# Reshaping an antibody interface on a Brevibacterium MGMT family protein

The target is an MGMT family protein from Brevibacterium. Its binding site combines a helical surface near the N-terminus, bearing both charged and nonpolar side chains, with neighboring loops. The binder is an antibody Fv, numbered sequentially along each chain.

Target sequence: MKQHAEPDDERHLAVRDAVRSVPAGAVATYGDIGKMVGIGPRQAGRLVGMNADRAPWWRVVYADGSPATCHSGTAPSLLQAEGVGFDGTRVDMRAHRFANRVEDGTDDRVESDAHRQGRSATSAR

Starting Fv: VH: QVQLVQSGAEVKKPGSSVKVSCKASGGTFSKYSIIWVRQAPGQGLEWMGRIIIPRDTINYAQKFQGRVTITADKSTTTAYMELSSLRSEDTAVYYCARGGAFYPTRGLDDWGQGTLVTVSS VL: DIQMTQSPSTLSASVGDRVTITCRASQSVSSWLAWYQQKPGKAPKLLIYKASSLQSGVPSRFSGSGSGTEFTLTISSLQPDDFATYYCQQLYDVPHTFGQGTKLEIK

Backbone model:
């Protein structure tokens, strides 16, 4: 039996479901996804990418509103088809960020990675 | 430490609707998912649907799509399940249960007491 | 949907026996499987989550194992309180389907 990291671990599935919760016409940042599942934005970004075949990855953007660059840069077209407005090359975050302060979606039975990794200046802008 | 208390038993006619409530106390309601599961007499457990409370994300089992509506009211910490167009095969005990919002993988560790719904002509 | 099939449907055993109940998924659910115990007239009670993690307050004679498509629940020495119906549930993707149940009866 292999003993290395599995693509279907608990956090992988939690990120899948957090991204699926972002409706068409809205975006979230990698920091927003991380806050929802209790991980840092860098790890959130990696796990969003690993879920690209089964979650709407294009709805996850950088803090400045820049779309993801993967999949040959198709995220802007997918967002525009969902009615997401742009200011230049960046999403109009004030209009479209899914963005309220969202309580950590974990409960008392699940320890978040942000707490395990110590205090990180993770931005949920 | 979460407690789920459901509304009382109901007797319904075919073609009508039933709305079962599930009031939660303890924990932080905004961090839950609430799952609805039914059990016909002498039968197994059947997953009906869930609501992920923080985001109002709802999933229904395909069998119930179009007949079931799941909602939640954060101000009263109460979830609801409404099943319409009732038939005799909808006679069952209906349970609500608590799961984690984005980490459902811990299973359903808090269950309501169940609500018997009897559909008879 | 992911189908969960339990075996056996009914199992007769005596106090003190070692009992094994199996659950098979129609596709991989990784380790995201829970086991429940249900007694007549009562809500189900969570026993095991993540295939092998024991829920708080559950006796250590209960254990779970498996991953992917095949899982087992084992009771190492059956007690009178253990005669009940047991269900598995996959928690990998919605709908989070249950197995059809295994009724454990006194021999």
């Amino acid at each position: 039996m292999k003993q290395h990291a599995e693509p279907d671990d608990e956090r992988h599935l939690a990120v899948r479901d957090a991204v699926r919760s972002v409706p068409a016409g809205a975006v979230a940042t990698y920091g927003d996804i991380g806050k929802m599942v209790g991980i840092g934005p860098r790890q959130a970004g990696r796990l969003v990418g690993m879920n690209a075949d089964r979650a709407p990855w294009w709805r996850v953007v950088y803090a400045d509103g820049s779309p993801a660059t993967c999949h040959s840069g198709t995220a802007p077209s997918l967002l525009q088809a969902e009615g997401v407005g742009f200011d230049g090359t960046r999403v109009d975050m004030r209009a479209h960020r899914f963005a309220n302060r969202v309580e950590d979606g974990t409960d008392d039975r699940v320890e978040s990675d942000a707490h395990r990794q110590g205090r990180s200046a993770t931005s949920a802008r | 430490q979460v407690q789920l208390v459901q509304s009382g038993a109901e007797v319904k006619k075919p073609g009508s609707s039933v709305k079962v409530s599930c009031k939660a106390s303890g924990g932080t309601f905004s961090k839950y998912s609430i799952i609805w599961v039914r059990q016909a007499p002498g039968q197994g457990l059947e997953w009906m649907g869930r609501i992920i409370i923080p985001r109002d994300t709802i999933n229904y089992a395909q069998k119930f799509q179009g007949r079931v509506t799941i909602t939640a009211d954060k101000s009263t910490t109460t979830a609801y399940m409404e099943l319409s167009s009732l038939r005799s095969e909808d006679t069952a005990v209906y349970y609500c249960a608590r799961g984690g919002a984005f980490y459902p993988t811990r299973g359903l560790d808090d269950w309501g007491q169940g609500t018997l719904v009897t559909v008879s002509s | 949907d992911i189908q969960m099939t339990q075996s056996p449907s009914t199992l007769s055993a005596s106090v003190g026996d070692r009992v094994t109940i199996t659950c098979r998924a129609s596709q991989s659910v990784s380790s995201w499987l829970a086991w429940y115990q249900q007694k007549p007239g009562k809500a189900p009670k969570l026993l095991i989550y993540k295939a092998s993690s024991l829920q708080s307050g559950v006796p250590s004679r209960f254990s779970g194992s498996g991953s992917g498509t095949e899982f087992t629940l084992t009771i190492s020495s059956l007690q009178p309180d253990d005669f009940a119906t047991y269900y598995c549930q996959q928690l990998y993707d919605v709908p989070h389907t249950f197995g059809q149940g295994t009724k454990l009866e006194i021999k």

All structures and outcomes described here are computed predictions, not experimental measurements. Each mutant is compared with the template, the best design up to that point. Binder residues are marked heavy-chain or light-chain, and the residues they contact belong to the target.

## Light-chain CDR3 and its heavy-chain partners

The first mutant combines heavy-chain D109E with light-chain Y92I. Heavy-chain Asp109 forms a salt bridge with target Arg109, while light-chain Tyr92 hydrogen-bonds to Asp8, Arg54 and Arg16 and rests against Leu13. In predicted binding, the pair makes the binder far inferior to the template. No reliable pose emerges. Isoleucine lacks tyrosine's ring and hydroxyl, and the longer glutamate may misplace its charge, so either could be responsible.

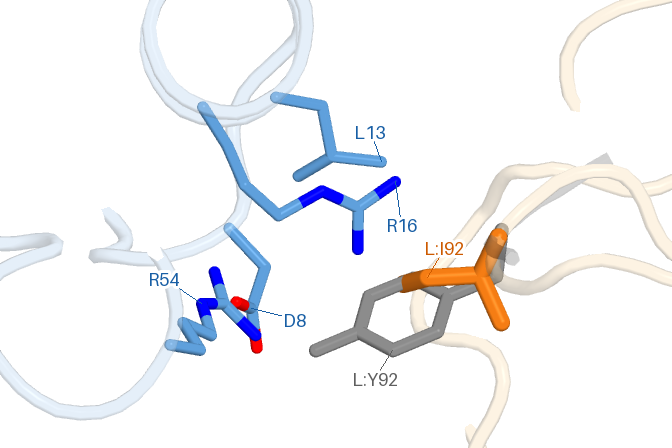
Light-chain Y92I on the template's pose near target Asp8, Leu13, Arg16 and Arg54, with the old side chain gray, the new one orange and target residues blue. In every panel, a dashed line is a polar contact in that particular model; the discussion ignores those that don't recur across predictions.

Next come heavy-chain R55F and light-chain D93W. Heavy-chain Arg55 lies against Ser21, Met36, Phe98 and Val102, and light-chain Asp93 pairs with Arg16 and Arg20. Carrying both, the binder is expected to attach far less firmly. The model cannot place it with confidence. Replacing a carboxylate between arginines with a bulky indole is a plausible cause, though the phenylalanine may contribute.

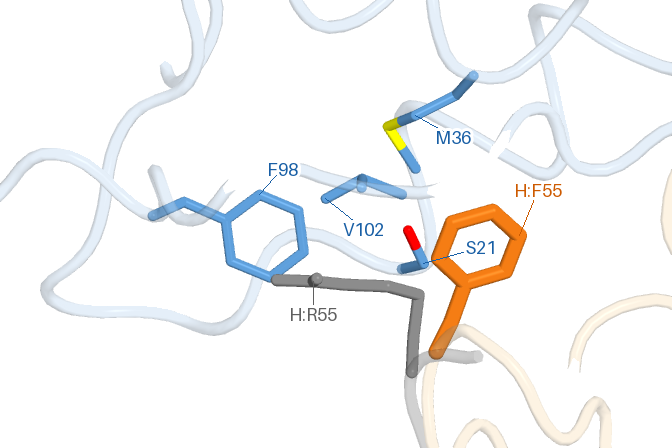
Heavy-chain R55F on the template's pose near target Ser21, Met36, Phe98 and Val102.

Heavy-chain G100N alters a glycine that only grazes target Asp107 and Arg109, and light-chain Y92H revisits the hydrogen-bonding tyrosine. Together they leave a much weaker predicted binder, with no dependable pose. Histidine may be too short to make tyrosine's bonds, or the heavy-chain loop may resist asparagine.

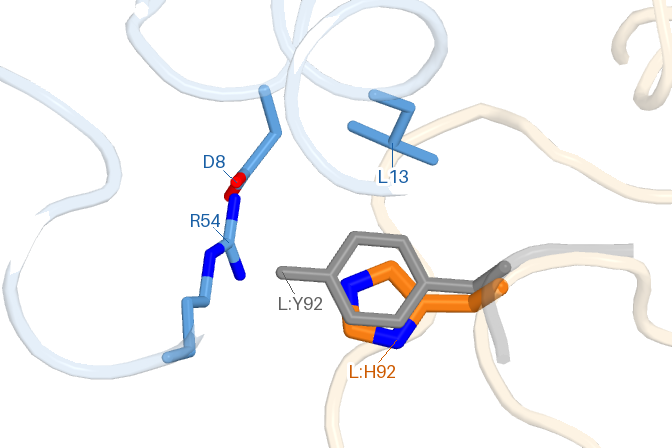
Light-chain Y92H on the template's pose near target Asp8, Leu13 and Arg54.

## Heavy-chain loops and the target's C-terminal region

Heavy-chain S30R replaces a serine hydrogen-bonded to target Glu103, and heavy-chain D56I an aspartate with no stable contact. Set against the template, this mutant is predicted to bind tighter, and it becomes the new template. The pose shifts: the arginine merely brushes Glu103 and Thr106, while the isoleucine meets Val102. Heavy-chain Lys31 gains a hydrogen bond to the Lys35 backbone, and heavy-chain Arg55 leaves Met36 and Phe98. The nonpolar contact may help, but the rearrangement prevents assigning credit.

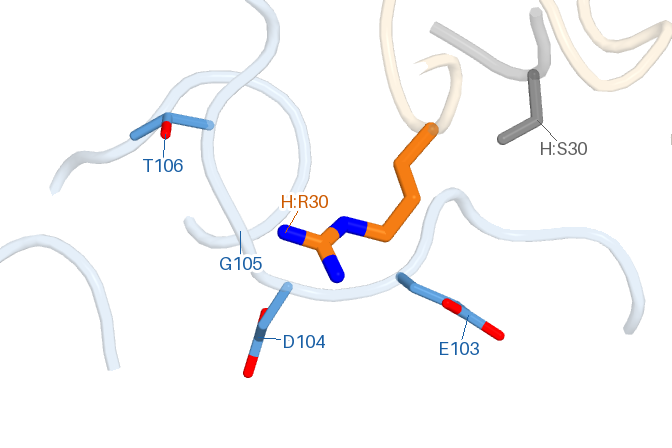
Heavy-chain S30R beside target Glu103, Asp104, Gly105 and Thr106.

Heavy-chain R106V and D109S both concern target Arg109, which the old arginine skims and the old aspartate holds in a salt bridge. With these installed, the binder is predicted to prove far inferior. Its placement is uncertain. Serine cannot preserve the ion pair, and the branched valine might disturb the loop.

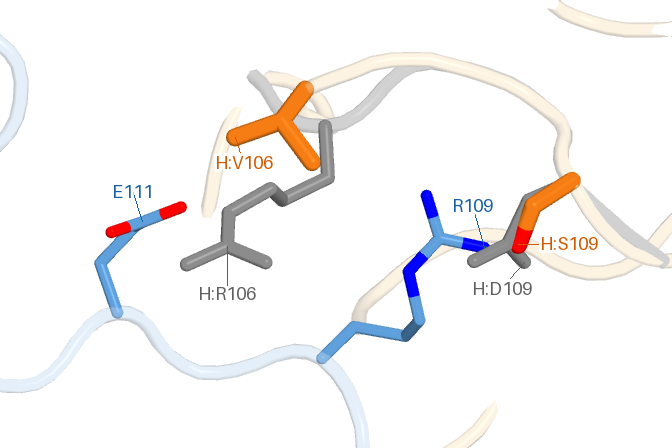
Heavy-chain R106V and D109S on the template's pose near target Arg109 and Glu111.

Heavy-chain R106L changes the same lightly engaged arginine, alongside light-chain K50Q at a lysine without a lasting contact. Were the binder to take on both, the predicted result would be a large loss of binding. No trustworthy pose results, and the old contacts do not explain why. Removing two positive charges near an acidic surface is one possibility.

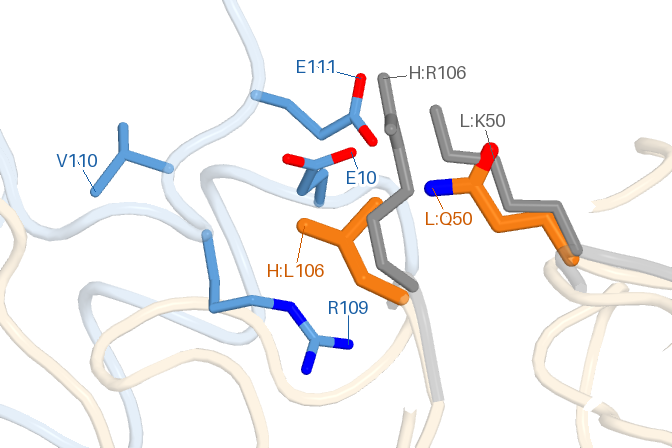
Heavy-chain R106L and light-chain K50Q on the template's pose near target Glu10, Arg109, Val110 and Glu111.

Heavy-chain I56E replaces the isoleucine against target Val102, and heavy-chain R106K keeps the charge of the arginine near Arg109. In modelled binding, this combination is far inferior to the template, and no pose is convincing. Glutamate puts a charge at a nonpolar contact, which may be costly, although the lysine cannot be cleared.

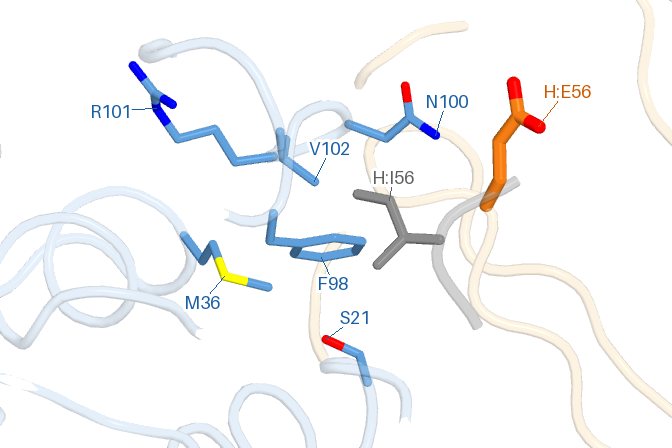
Heavy-chain I56E on the template's pose near target Phe98, Arg101 and Val102.

## Heavy-chain CDR2 and CDR3 at the helical surface

Heavy-chain R55N changes an arginine that now lacks a stable partner, and heavy-chain T57S a threonine at the edge of target Ser21. Carrying these, the binder is expected to attach more firmly, and both pass into the template. In a shifted pose, the asparagine hydrogen-bonds to Ser21 and lies against Phe98, while the serine also settles against Ser21. Heavy-chain Thr105 regains a hydrogen bond to Glu10, though heavy-chain Lys31 loses its bond. Shorter polar side chains plausibly let the loop approach Ser21 more closely.

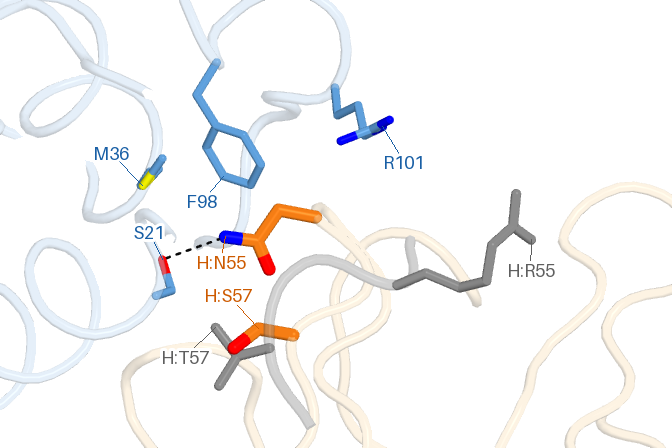
Heavy-chain R55N and T57S near target Ser21, Met36, Phe98 and Arg101, with the old binder laid onto the new pose.

Heavy-chain A101Q and F102L alter neighbors: the alanine touches target Gly105, and the phenylalanine nestles among Asp17, Ala18, Met36, Val37 and Gly105. They leave a far weaker predicted binder. The pose moves, the glutamine finds no partner, and the leucine ends up against Glu10. The contacts with Ser21 and Phe98 disappear, and light-chain Asp93 approaches the like-charged Asp17. The aromatic ring may anchor the loop in a way leucine cannot, though glutamine's bulk could also dislodge it.

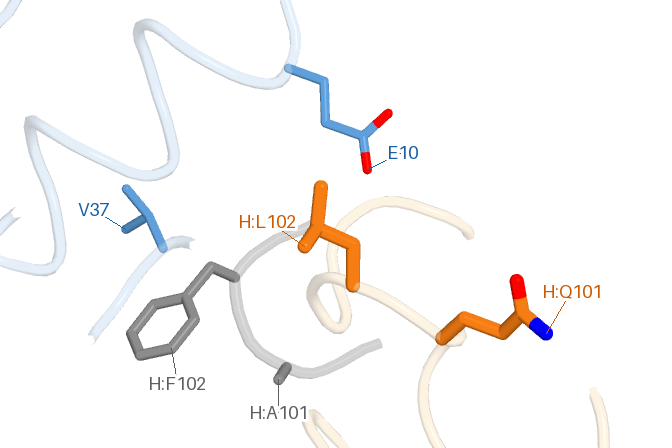
Heavy-chain F102L and A101Q near target Glu10 and Val37, with the old binder laid onto the new pose.

Heavy-chain R30S removes an arginine now salt-bridged to target Glu103, and heavy-chain R106N one that contacts Arg109 and Val110. Mutant and template are predicted to bind about the same, so the template stays. The serine hardly reaches Glu103, while the asparagine hydrogen-bonds to Asp107. Either the new bond offsets the losses or neither arginine contributes much in this pose.

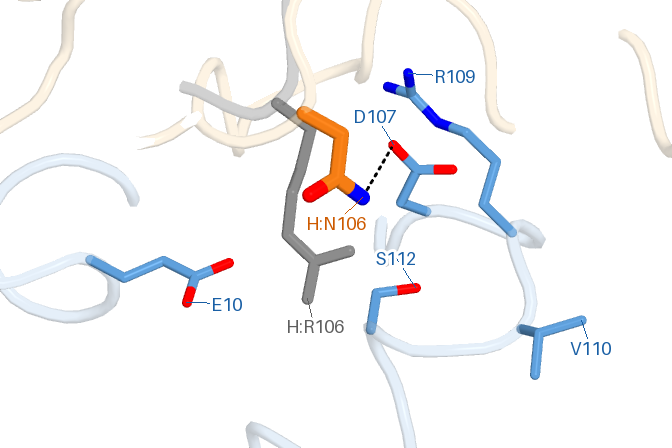
Heavy-chain R106N near target Glu10, Asp107, Arg109 and Val110.

## The rim of the interface

Heavy-chain P54Y replaces a proline against target Glu103 and Gly105, and light-chain S30L a serine against Asp8. With these installed, the binder is predicted to prove superior, and both are carried forward. The tyrosine contacts Met36 and Gly105 and hydrogen-bonds to the Glu103 backbone, while the leucine spans Glu6 and Asp8. Heavy-chain Arg106 gains a salt bridge to Glu10 and light-chain Ser31 a hydrogen bond to Asp8, although light-chain Trp32 and Tyr92 lose hydrogen bonds. The larger side chains probably cover more of the target's surface.

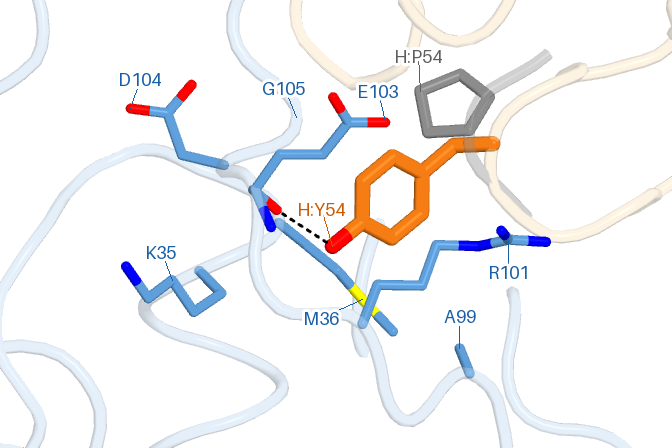
Heavy-chain P54Y near target Lys35, Met36, Glu103 and Gly105.

The next mutant carries heavy-chain R30Y, G100L and T105S. The arginine pairs with target Glu103, the glycine grazes Asp107 and Arg109, and the threonine hydrogen-bonds to Glu10. Were the binder to adopt all three, the expected result would be improved binding, so they enter the template. The tyrosine rests against Glu103, the serine keeps the Glu10 bond, and the leucine has no stable target contact. As the pose shifts, heavy-chain Arg50 pairs with Asp17, heavy-chain Arg98 escapes the like-charged Arg109, and heavy-chain Tyr54 loses its Glu103 bond. Better charge matching may underlie the gain, but no single mutation can be credited.

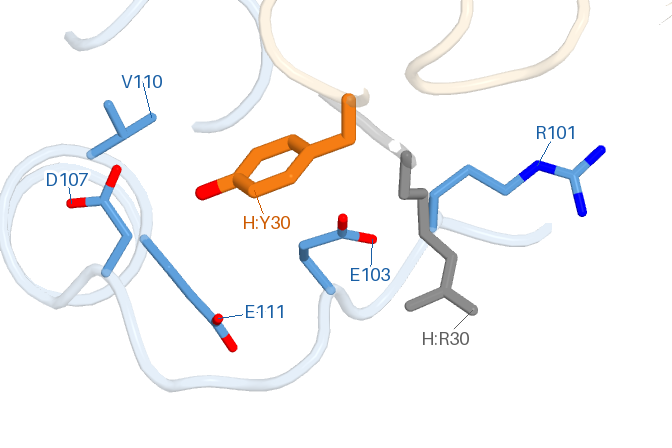
Heavy-chain R30Y near target Arg101, Glu103 and Asp107.

## Charged and aromatic contacts along the helices

Heavy-chain R50M and light-chain D93N neutralize the residues salt-bridged to target Asp17 and Arg20, respectively. In predicted binding, they make the binder far inferior to the template. The pose shifts, the methionine makes no lasting contact, and the asparagine hydrogen-bonds to Arg16 and Arg20. Those neutral bonds apparently cannot make up for the lost ion pairs.

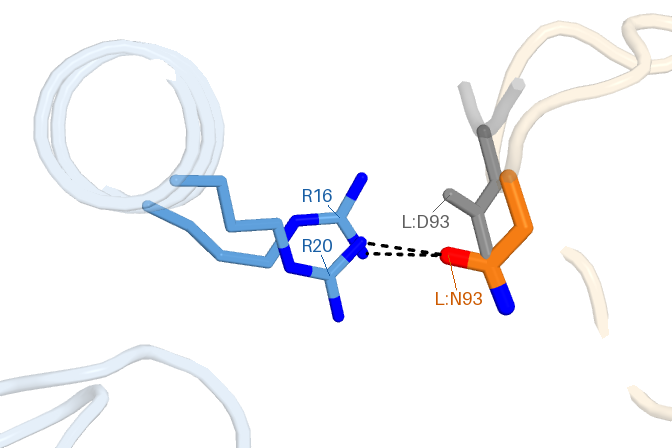
Light-chain D93N beside target Arg16 and Arg20.

Heavy-chain Y54N removes the ring against target Met36, and heavy-chain R106N the arginine paired with Glu10. Carrying both, the binder is expected to attach much less firmly. The first asparagine only skims Met36, Asn100 and Arg101, the second has no stable partner, and the shifted pose loses the Asp17 salt bridge. R106N was tolerated in the earlier mutant, so the cost may come from losing the ring, or from the arginine having since acquired its Glu10 partner.

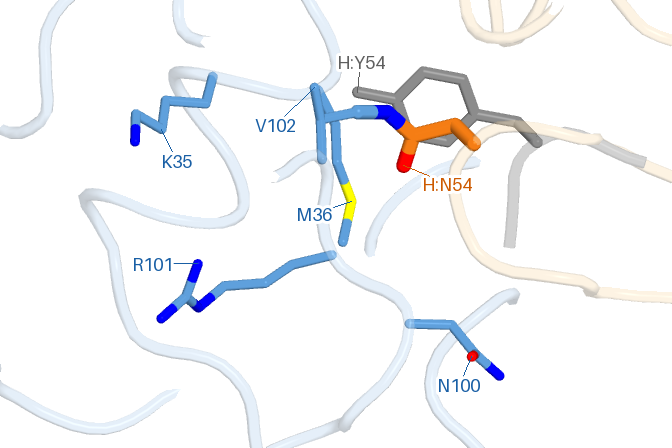
Heavy-chain Y54N near target Met36, Asn100 and Arg101.

Heavy-chain I56H changes an isoleucine now against target Arg101, and light-chain K50R a lysine that now lies along Glu10 and pairs with it. They leave a weaker predicted binder. The histidine scarcely reaches Arg101, and the arginine keeps the salt bridge without the close fit. The pose moves, losing the Asp17 salt bridge and the Glu6 contact of light-chain Leu30. Shape seems to matter here as well as charge.

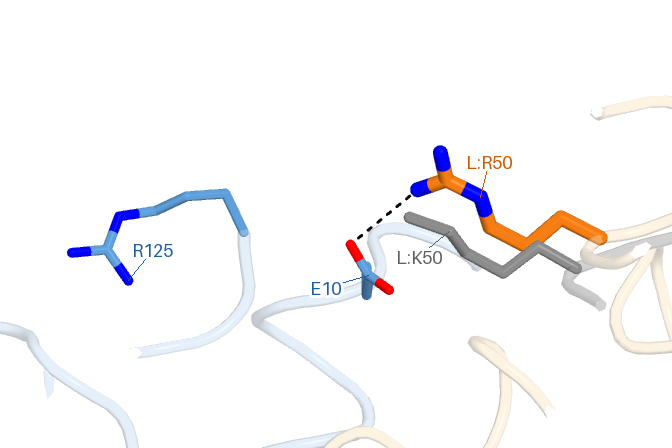
Light-chain K50R near target Glu10 and Arg125.

Heavy-chain Y54R, F102R and Y103V replace three aromatic residues. The first touches target Met36, the second Ala18 and Met36, and the third Glu10, Ala14 and Val37, also hydrogen-bonding to the Val37 backbone. Against the template, this mutant is predicted to bind far more weakly, with no credible pose. Arginines probably suit this nonpolar patch poorly, and valine offers neither tyrosine's reach nor its hydroxyl.

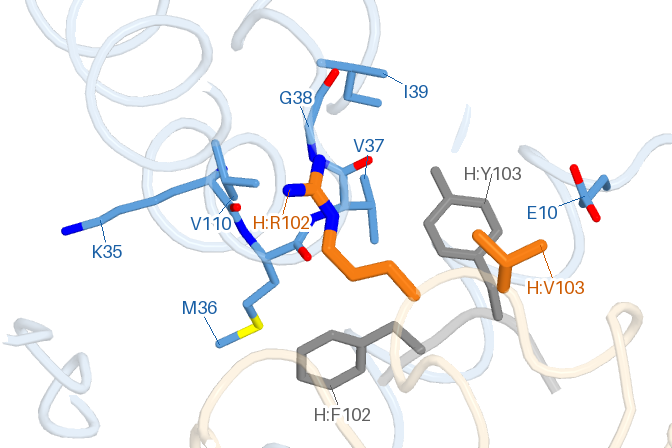
Heavy-chain F102R and Y103V on the template's pose near target Glu10, Met36 and Val37.

## The assembled interface

The best design is the template reached with heavy-chain R30Y, G100L and T105S. Relative to the start, it carries heavy-chain S30Y, P54Y, R55N, D56I, T57S, G100L and T105S, plus light-chain S30L. Its predicted binding is far better, and its interface is modelled with confidence.

Final Fv: VH: QVQLVQSGAEVKKPGSSVKVSCKASGGTFYKYSIIWVRQAPGQGLEWMGRIIIYNISINYAQKFQGRVTITADKSTTTAYMELSSLRSEDTAVYYCARGLAFYPSRGLDDWGQGTLVTVSS VL: DIQMTQSPSTLSASVGDRVTITCRASQSVLSWLAWYQQKPGKAPKLLIYKASSLQSGVPSRFSGSGSGTEFTLTISSLQPDDFATYYCQQLYDVPHTFGQGTKLEIK

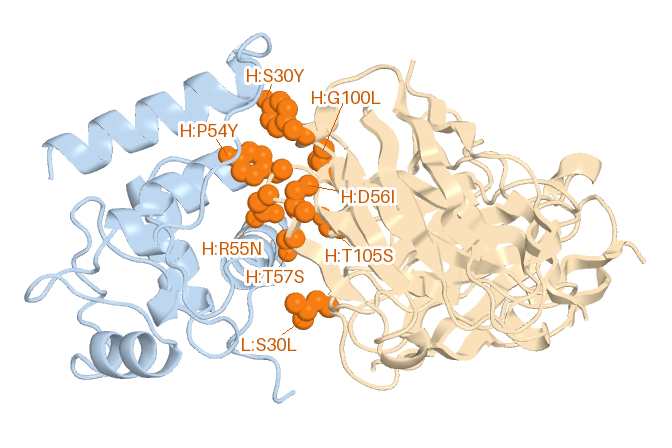
The final complex, with the target pale blue, the binder pale orange and side chains that differ from the start as orange spheres.

Because mutations were made in combination, the preferences of single positions remain inferences. The predictions favor aromatic side chains at heavy-chain 54, 102 and 103, covering the target's nonpolar patch of Ala14, Ala18, Met36 and Val37. Around it they favor complementary charges: heavy-chain Arg106 and light-chain Lys50 at Glu10, heavy-chain Arg50 at Asp17, and light-chain Asp93 at Arg20.

Small polar residues suit heavy-chain 55 and 57, beside target Ser21, and heavy-chain 105, beside Glu10. At the rim, the models favor isoleucine at heavy-chain 56, tyrosine at heavy-chain 30 and light-chain 92, and leucine at light-chain 30. They disfavor combinations that strip out the aromatic rings, put charge on the nonpolar patch, or neutralize the salt bridges along the target's first helix.